# A nanobody against a WGR domain-containing protein

We start with a 116-residue nanobody that rests all three binding loops, its CDRs, against a helix and the neighbouring surface of a WGR domain-containing protein. The structures are computed, and every verdict on binding comes from a prediction about the interface, with nothing measured.

The target, possibly one domain of the full protein: MSNIGFRPGVPASTEDDFEVLTSYRLKGYRRFFGRLRVVRKTDGKMLYPFEGAEDIGPFATQTEALAAAQIYGERIVEGDLANPEF

The starting nanobody: QLQLVESGGGLVQAGGSMRLSCAASGTISEYDMGWHRQAPGKQRELVAKIGMFSTSYDDSVKGRFTISRDNTKNTVYLQMNSLKVEDTAVYYCAATPPTRREPDYWGQGTQVTVSS

Predicted complex (target, then binder):
């Protein structure tokens, strides 16, 4: 009941209105995956992960996995600033 | 609102090649872009998708079709080689936001007819 989404959305104004956490995880031999969480601070909406999101990876190195998570997070922020989700 | 316009469809002989284009009204670098097709009497199906990390293809077109994108021109392409009669369909360009699993934007479609 508590997460039915009764609150109206409050769009972000700038990149500073998001929390973007990036890292990586190892899941098998030379199989690294990006880890990403994006929260819009104006209303607390979790933009990533979302139900059905595909894995960020696999990559051969942790550097690639981290970079992919960072790029994905940047794209989510850019997309939401241009066309906010509610 | 992003608008998508397909072009390049038409009539082609089996075994031939054809290139579809999808012109977007704005920036597409944030989107997963895809081509879907719908043959008469059948459900619309994903043919090819180009995302941030990878491309994917329906098994029926692997090795014959290639999706590509030019973000500076806001354009997506589908190169179709070794065409078969069963590739006959209306082909649709679609754009999926990075926070969604399903496309938000669709083109009007372009007819591809492969004759034997």
């Amino acid at each position: 009941m508590s997460n039915i989404g009764f609150r109206p959305g409050v769009p972000a104004s700038t990149e500073d209105d998001f929390e973007v956490l990036t890292s990586y995880r190892l899941k098998g031999y030379r199989r690294f995956f990006g880890r990403l969480r994006v929260v819009r601070k104006t209303d607390g909406k979790m933009l990533y992960p979302f139900e059905g999101a595909e894995d960020i990876g696999p990559f051969a190195t942790q550097t690639e996995a981290l970079a992919a998570a960072q790029i994905y997070g940047e794209r989510i922020v850019e997309g939401d600033l241009a066309n906010p989700e509610f | 609102q992003l608008q998508l316009v397909e072009s390049g469809g038409g009539l082609v002989q089996a075994g031939g090649s054809m290139r579809l284009s999808c012109a977007a009204s704005g920036t597409i670098s944030e989107y997963d872009m895809g081509w879907h097709r719908q043959a008469p009497g059948k459900q619309r199906e994903l043919v090819a998708k180009i995302g941030m990390f990878s491309t994917s293809y329906d098994d029926s077109v692997k090795g014959r079709f290639t999706i590509s994108r030019d973000n500076t021109k806001n354009t997506v392409y589908l190169q179709m080689n070794s065409l078969k009669v069963e590739d006959t369909a209306v082909y649709y360009c679609a754009a999926t936001p990075p926070t969604r699993r399903e496309p938000d934007y669709w083109g009007q479609g372009t007819q591809v007819t492969v004759s034997s």

Numbering runs sequentially along each chain, without an antibody scheme. In CDR1, Ser29 and Glu30 sit by the target helix at Arg75 and Glu78. In CDR2, Met52 and Phe53 lie against the same helix, while Lys49 pairs with target Glu54. CDR3 residues 98 to 101 reach from the helix to target Leu47, Phe50, Gly52 and Glu85. This design is our first lead.

## Round 1: p.Glu30Val

Binder Glu30 holds its negative charge close to target Glu78. With valine there, the nanobody is a better predicted binder and becomes the current lead. Val30 nestles against target Arg75, Glu78 and Gly79, and binder Tyr31 gains a hydrogen bond to target Asn83. The substitution probably trades repulsion for packing.

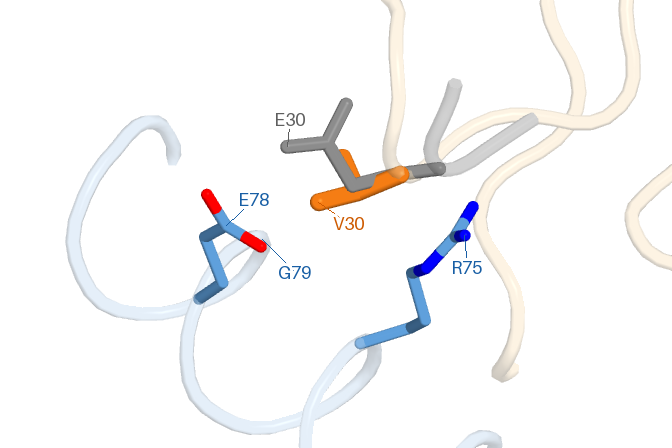
Here is p.Glu30Val, with the old side chain gray, the new one orange, and target Arg75, Glu78 and Gly79 blue. In every panel, a dashed line is a polar contact in that particular model; the text follows the consensus of the predictions, so the two can differ.

## Round 2: p.Pro97Arg and p.Pro98Leu

In CDR3, Pro97 has no steady partner, while Pro98 touches target Tyr72 and Ile76, its backbone hydrogen-bonding to the tyrosine. Together, these substitutions are predicted to stabilize the complex greatly, and both carry forward. Arg97 bonds to the backbone of target Asn83 and lies against Glu85. Leu98 gives up the hydrogen bond but extends its packing to target Arg75. Both longer side chains may contribute.

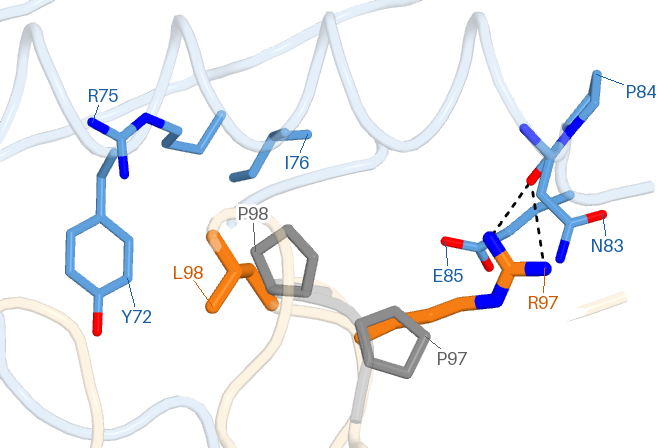
We see p.Pro97Arg and p.Pro98Leu beside target Tyr72, Arg75, Ile76, Asn83 and Glu85.

## Round 3: p.Thr27Tyr and p.Arg101Leu

Binder Thr27 grazes target Glu78. Binder Arg101 touches target Phe50, hydrogen-bonds to the Gly52 backbone and forms a salt bridge with Glu54. Predicted binding is essentially unchanged by the pair, so the current lead stays. Tyr27 finds no partner and binder Ser29 loses its backbone bond, while Leu101 still touches target Phe50 and Gly52. The arginine's polar contacts appear dispensable.

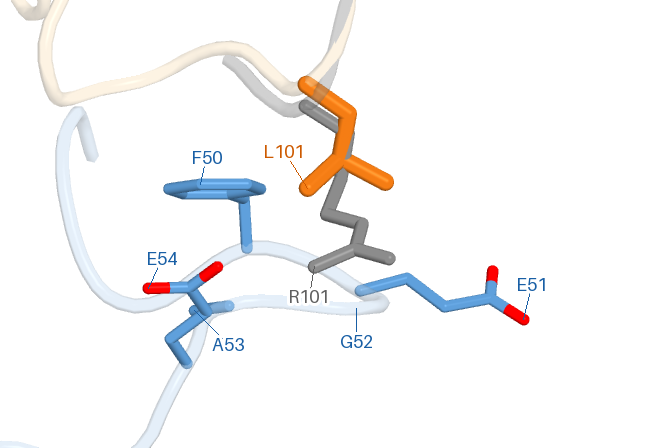
This is p.Arg101Leu against the target loop from Phe50 to Glu54.

## Round 4: p.Arg97His

Binder Arg97 reaches the backbone of target Asn83 and leans on Glu85. Histidine makes a poorer predicted binder. It only brushes those residues, and binder Arg101 loses its bond to target Gly52. Histidine is probably too short to replace arginine's hydrogen bond.

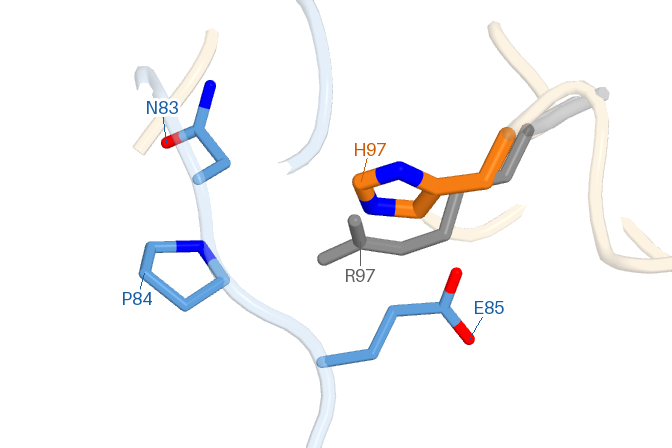
Target Asn83, Pro84 and Glu85 accompany p.Arg97His.

## Round 5: p.Arg97Val

Now valine replaces the same arginine beside target Asn83 and Glu85. This is predicted to destabilize the complex. Val97 touches Asn83 but its side chain cannot hydrogen-bond, a likely cost. Binder Lys49 and Thr99 also lose their polar links to target Glu54 and Glu85.

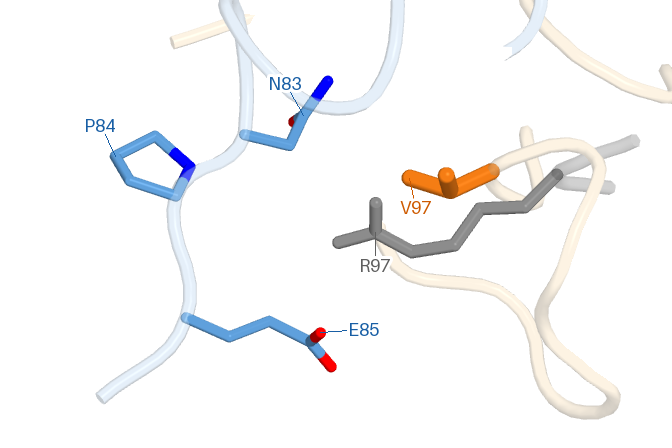
We see p.Arg97Val with target Asn83, Pro84 and Glu85.

## Round 6: p.Thr99Val

Binder Thr99 sits against target Leu47 and Ile76 and hydrogen-bonds to Glu85. The valine variant is a poorer predicted binder. Val99 contacts all three, plus target Phe50, but that bond is gone, as is binder Ser29's. Since valine has nearly threonine's shape, the hydroxyl probably matters.

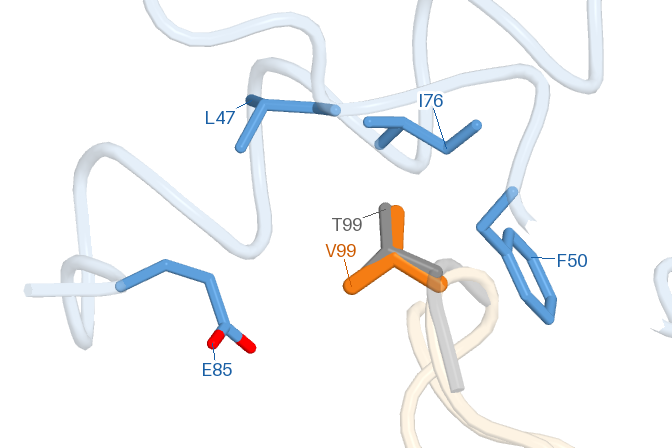
Target Leu47, Phe50, Ile76 and Glu85 surround p.Thr99Val.

## Round 7: p.Lys49Gln

In CDR2, Lys49 forms a salt bridge with target Glu54. Glutamine leaves predicted stability about the same, and the current lead keeps lysine. Gln49 makes no lasting contact, so the bridge seems to add little, perhaps because water competes for both charges.

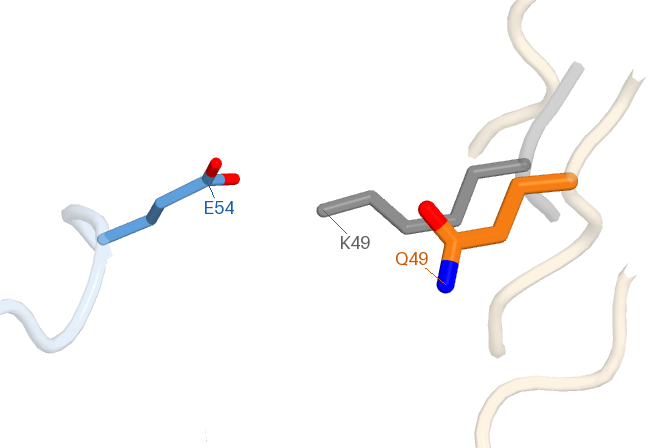
Here p.Lys49Gln appears with target Glu54.

## Round 8: p.Arg97Leu and p.Arg101Ser

Binder Arg97 engages target Asn83 and Glu85, and binder Arg101 engages target Phe50, Gly52 and Glu54. Replacing both gives a far poorer predicted binder. Leu97 rests on target Gly79 and Asn83 without a hydrogen bond, and Ser101 loses touch. Binder Lys49 and Thr99 lose their polar links too, so several losses probably add up.

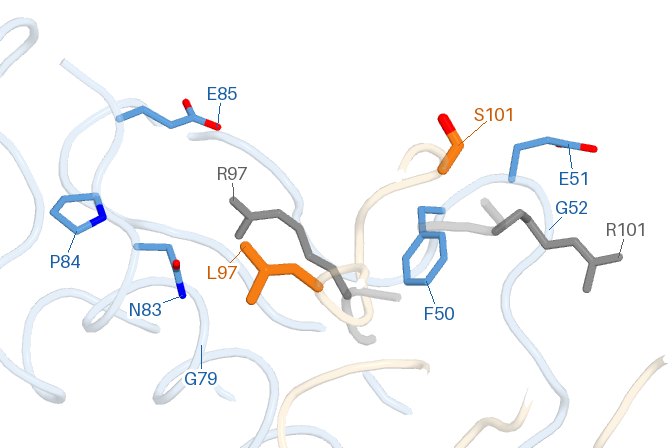
We see p.Arg97Leu and p.Arg101Ser with target Phe50, Gly52, Gly79, Asn83 and Glu85.

## Round 9: p.Lys49Arg and p.Arg100Phe

Binder Lys49 and Arg100 form salt bridges with target Glu54 and Glu85, respectively. The substitutions are predicted to destabilize the complex severely. Arg49 preserves its bridge, whereas Phe100 merely lies against Glu85. The missing charge at 100 is the likelier cause, although that substitution is never tested alone.

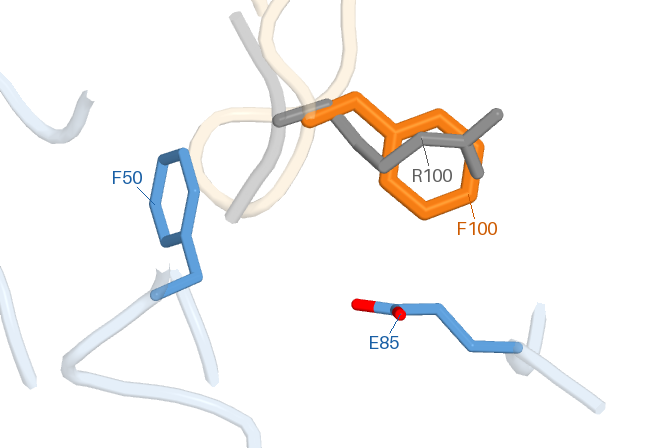
Target Phe50 and Glu85 are drawn with p.Arg100Phe.

## Round 10: p.Thr99Phe

We return to binder Thr99, amid target Leu47, Ile76 and Glu85. Phenylalanine yields a far poorer predicted binder. The ring instead meets target Tyr48, Phe50, Glu54, Ile56, Tyr72 and Ile76, while binder Ser29, Lys49 and Arg101 each lose a contact. Its bulk seems to shift the pose.

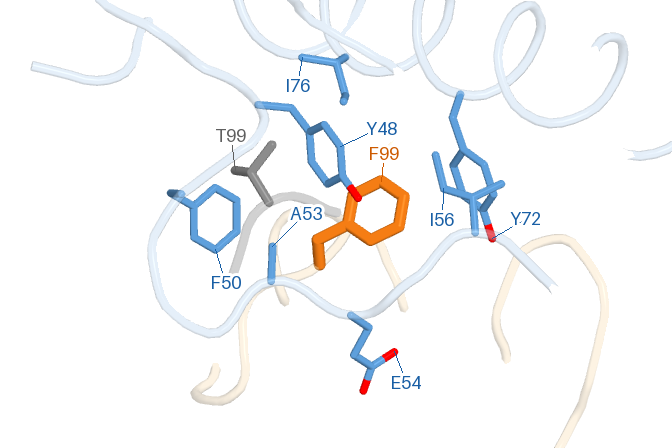
With the old binder laid onto the new pose, p.Thr99Phe appears among target Tyr48, Phe50, Ile56, Tyr72 and Ile76.

## Round 11: p.Ser29Glu and p.Val30Asp

Binder Ser29 bonds through its backbone to target Arg75, and binder Val30 covers target Arg75, Glu78 and Gly79. This pair is predicted to destabilize the complex. Glu29 touches Arg75 without that bond, and Asp30 puts negative charge back beside Glu78, plausibly restoring the starting repulsion.

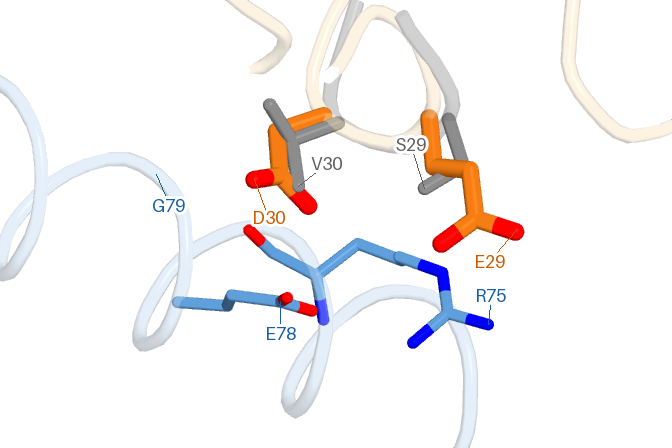
Here are p.Ser29Glu and p.Val30Asp by target Arg75, Glu78 and Gly79.

## Round 12: p.Asp32Lys and p.Arg101Asn

Binder Asp32 has no consistent contact, while binder Arg101 meets target Phe50, Gly52 and Glu54. The double variant is a better predicted binder and takes over as the current lead. Lys32 skims Phe50. Asn101 gives up the salt bridge but keeps the Phe50 packing and the Gly52 backbone bond. Lysine may suit this acidic surface, or asparagine may hold its bond with less flexibility to lose, but we cannot separate their effects.

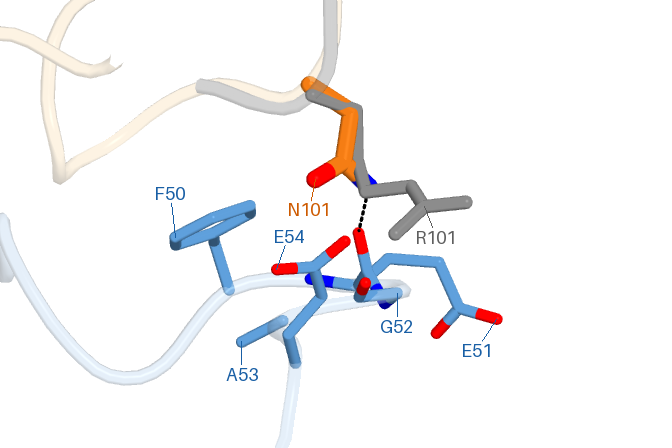
The target loop from Phe50 to Glu54 is shown with p.Arg101Asn.

## Round 13: p.Thr99Gly and p.Asn101Gly

Binder Thr99 contacts target Leu47, Ile76 and Glu85, and binder Asn101 contacts target Phe50 and Gly52. Two glycines make a far poorer predicted binder. The placement is too uncertain to read contacts from, but removing both side chains probably costs packing and loosens CDR3.

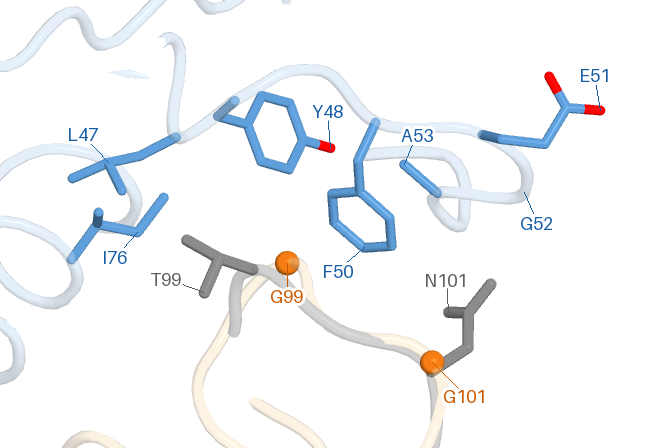
Laid onto the earlier design's pose, p.Thr99Gly and p.Asn101Gly appear near target Leu47, Phe50, Gly52 and Ile76.

## Round 14: p.Val30Asn and p.Tyr105Leu

Binder Val30 lies on target Arg75, Glu78 and Gly79, while binder Tyr105 just reaches target Asn83. Changing both is predicted to destabilize the complex. Asn30 retains only Arg75, Leu105 has no steady partner, and binder Tyr31 and Asn101 lose hydrogen bonds. Reduced helix packing may be partly responsible.

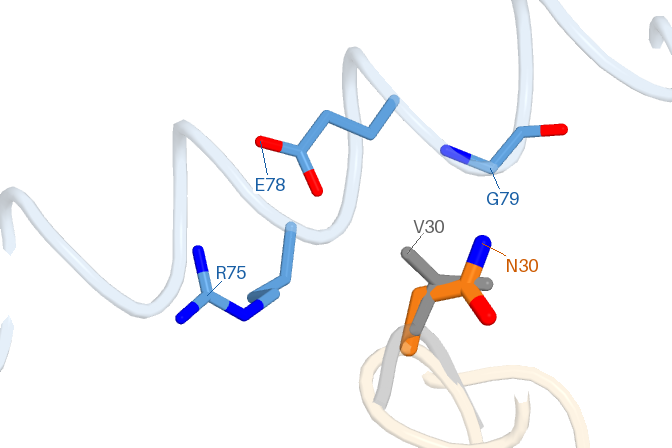
We see p.Val30Asn with target Arg75, Glu78 and Gly79.

## Round 15: p.Thr99Ser and p.Asn101Ser

Serines replace binder Thr99, beside target Leu47, Ile76 and Glu85, and binder Asn101, beside target Phe50 and Gly52. The result is a poorer predicted binder. Ser99 keeps the Glu85 bond but loses Ile76, suggesting that threonine's methyl matters too. Ser101 leaves Phe50 and bonds to the backbone of target Glu51 instead, which may also contribute.

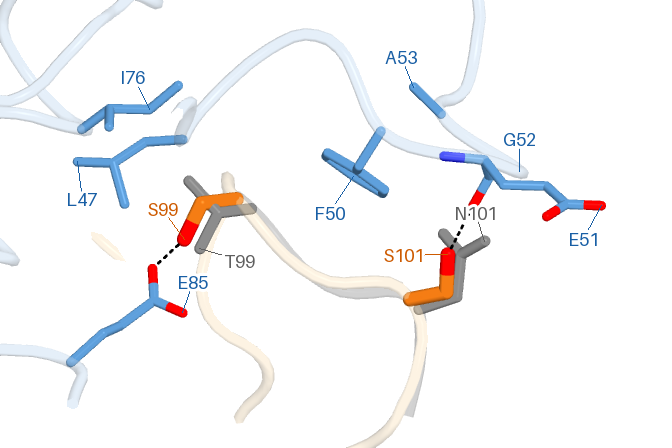
Target Leu47, Phe50, Glu51, Ile76 and Glu85 frame p.Thr99Ser and p.Asn101Ser.

## Round 16: p.Lys32Phe and p.Met52Trp

Binder Lys32 grazes target Phe50, and binder Met52 spans target Ile71, Tyr72 and Arg75. The two aromatics are predicted to destabilize the complex. Phe32 now touches Tyr72, which both Trp52 and binder Leu98 miss, and binder Arg100 loses its salt bridge. The rings may crowd the interface.

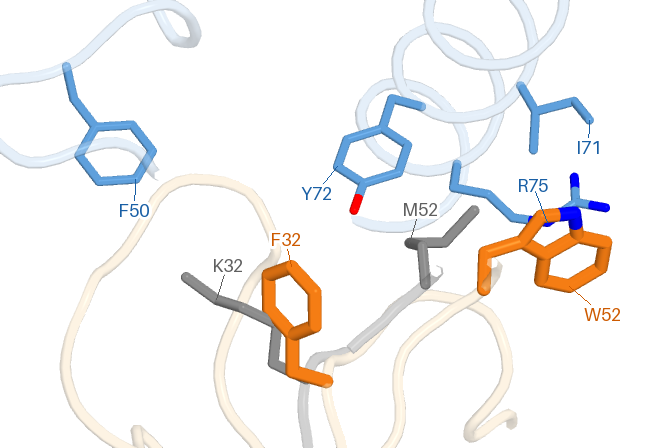
Here are p.Lys32Phe and p.Met52Trp with target Phe50, Ile71, Tyr72 and Arg75.

## Round 17: p.Ser29Thr and p.Arg97Tyr

In the current lead, Ser29 only brushes target Arg75, while Arg97 meets target Asn83 and Glu85. With both substituted, we have a poorer predicted binder. Thr29 stays marginal, and Tyr97 touches Asn83 without the backbone bond. CDR2 swaps its salt bridge to target Glu54 for hydrogen bonds. Rounds 4 and 5 point to the lost arginine as the likely cause.

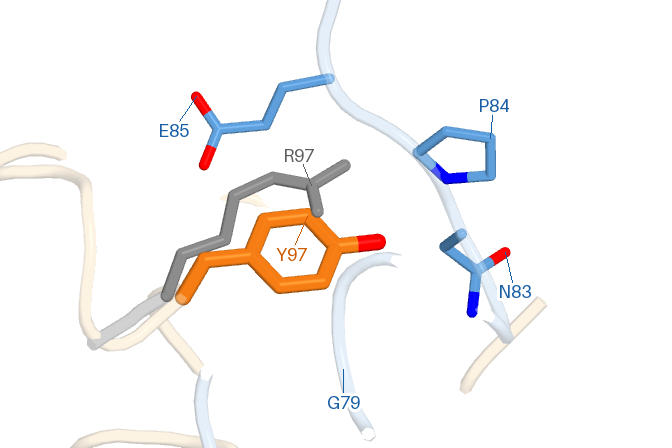
Target Gly79, Asn83, Pro84 and Glu85 accompany p.Arg97Tyr.

## Round 18: p.Val30Thr and p.Arg100Gly

Binder Val30 rests on target Arg75, Glu78 and Gly79, and binder Arg100 pairs with target Glu85. This combination is predicted to destabilize the complex. Thr30 keeps valine's contacts, but Gly100 only skims target Phe50, so suspicion again falls on the missing salt bridge.

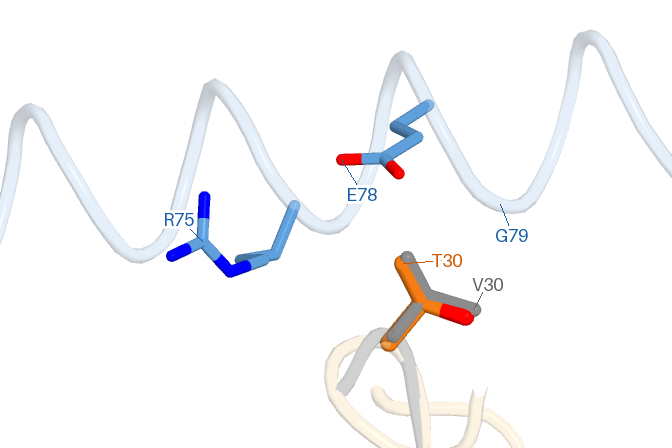
This is p.Val30Thr beside target Arg75, Glu78 and Gly79.

## Round 19: p.Leu98Ile and p.Tyr105Ile

Binder Leu98 sits against target Tyr72, Arg75 and Ile76, and binder Tyr105 lightly touches target Asn83. Two isoleucines give a poorer predicted binder. Ile98 keeps its partners and adds a backbone bond to Tyr72, so its contacts do not explain the result. Ile105 loses touch, and binder Tyr31 and Asn101 lose hydrogen bonds, as in round 14, hinting that Tyr105 supports the loops.

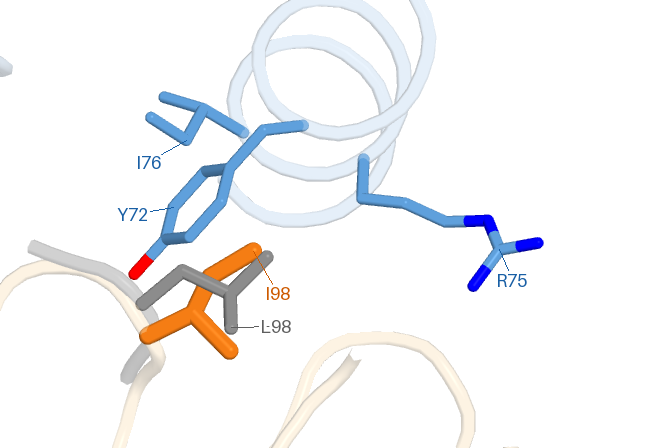
We see p.Leu98Ile with target Tyr72, Arg75 and Ile76.

## What this target wants

The best design is the lead from round 12, a far better predicted binder than the start, with a confidently modelled interface. It carries p.Glu30Val, p.Asp32Lys, p.Pro97Arg, p.Pro98Leu and p.Arg101Asn.

Its sequence: QLQLVESGGGLVQAGGSMRLSCAASGTISVYKMGWHRQAPGKQRELVAKIGMFSTSYDDSVKGRFTISRDNTKNTVYLQMNSLKVEDTAVYYCAATRLTRNEPDYWGQGTQVTVSS

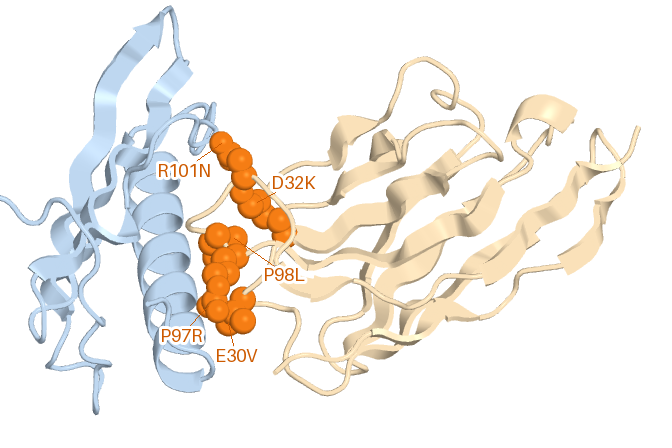
The whole final complex shows the target in pale blue, the binder in pale orange, and side chains that differ from the start as orange spheres.

Along the target helix, the predictions favor nonpolar binder side chains: compact Val30 and Leu98, alongside Met52 and Phe53. Around target Asn83 and Glu85, they favor polar partners, with binder Arg97 reaching the backbone, Arg100 supplying a salt bridge and Tyr31 adding a hydrogen bond. Between these patches, binder Thr99 offers both a methyl and a hydroxyl. Binder Lys32 and Asn101 are favored as a pair near target Phe50, while the salt bridge from binder Lys49 appears optional.

On the binder, the predictions argue against acids at position 30, paired aromatics at 32 and 52, giving up arginine at 97 or 100, and making position 99 bulkier, smaller or purely nonpolar.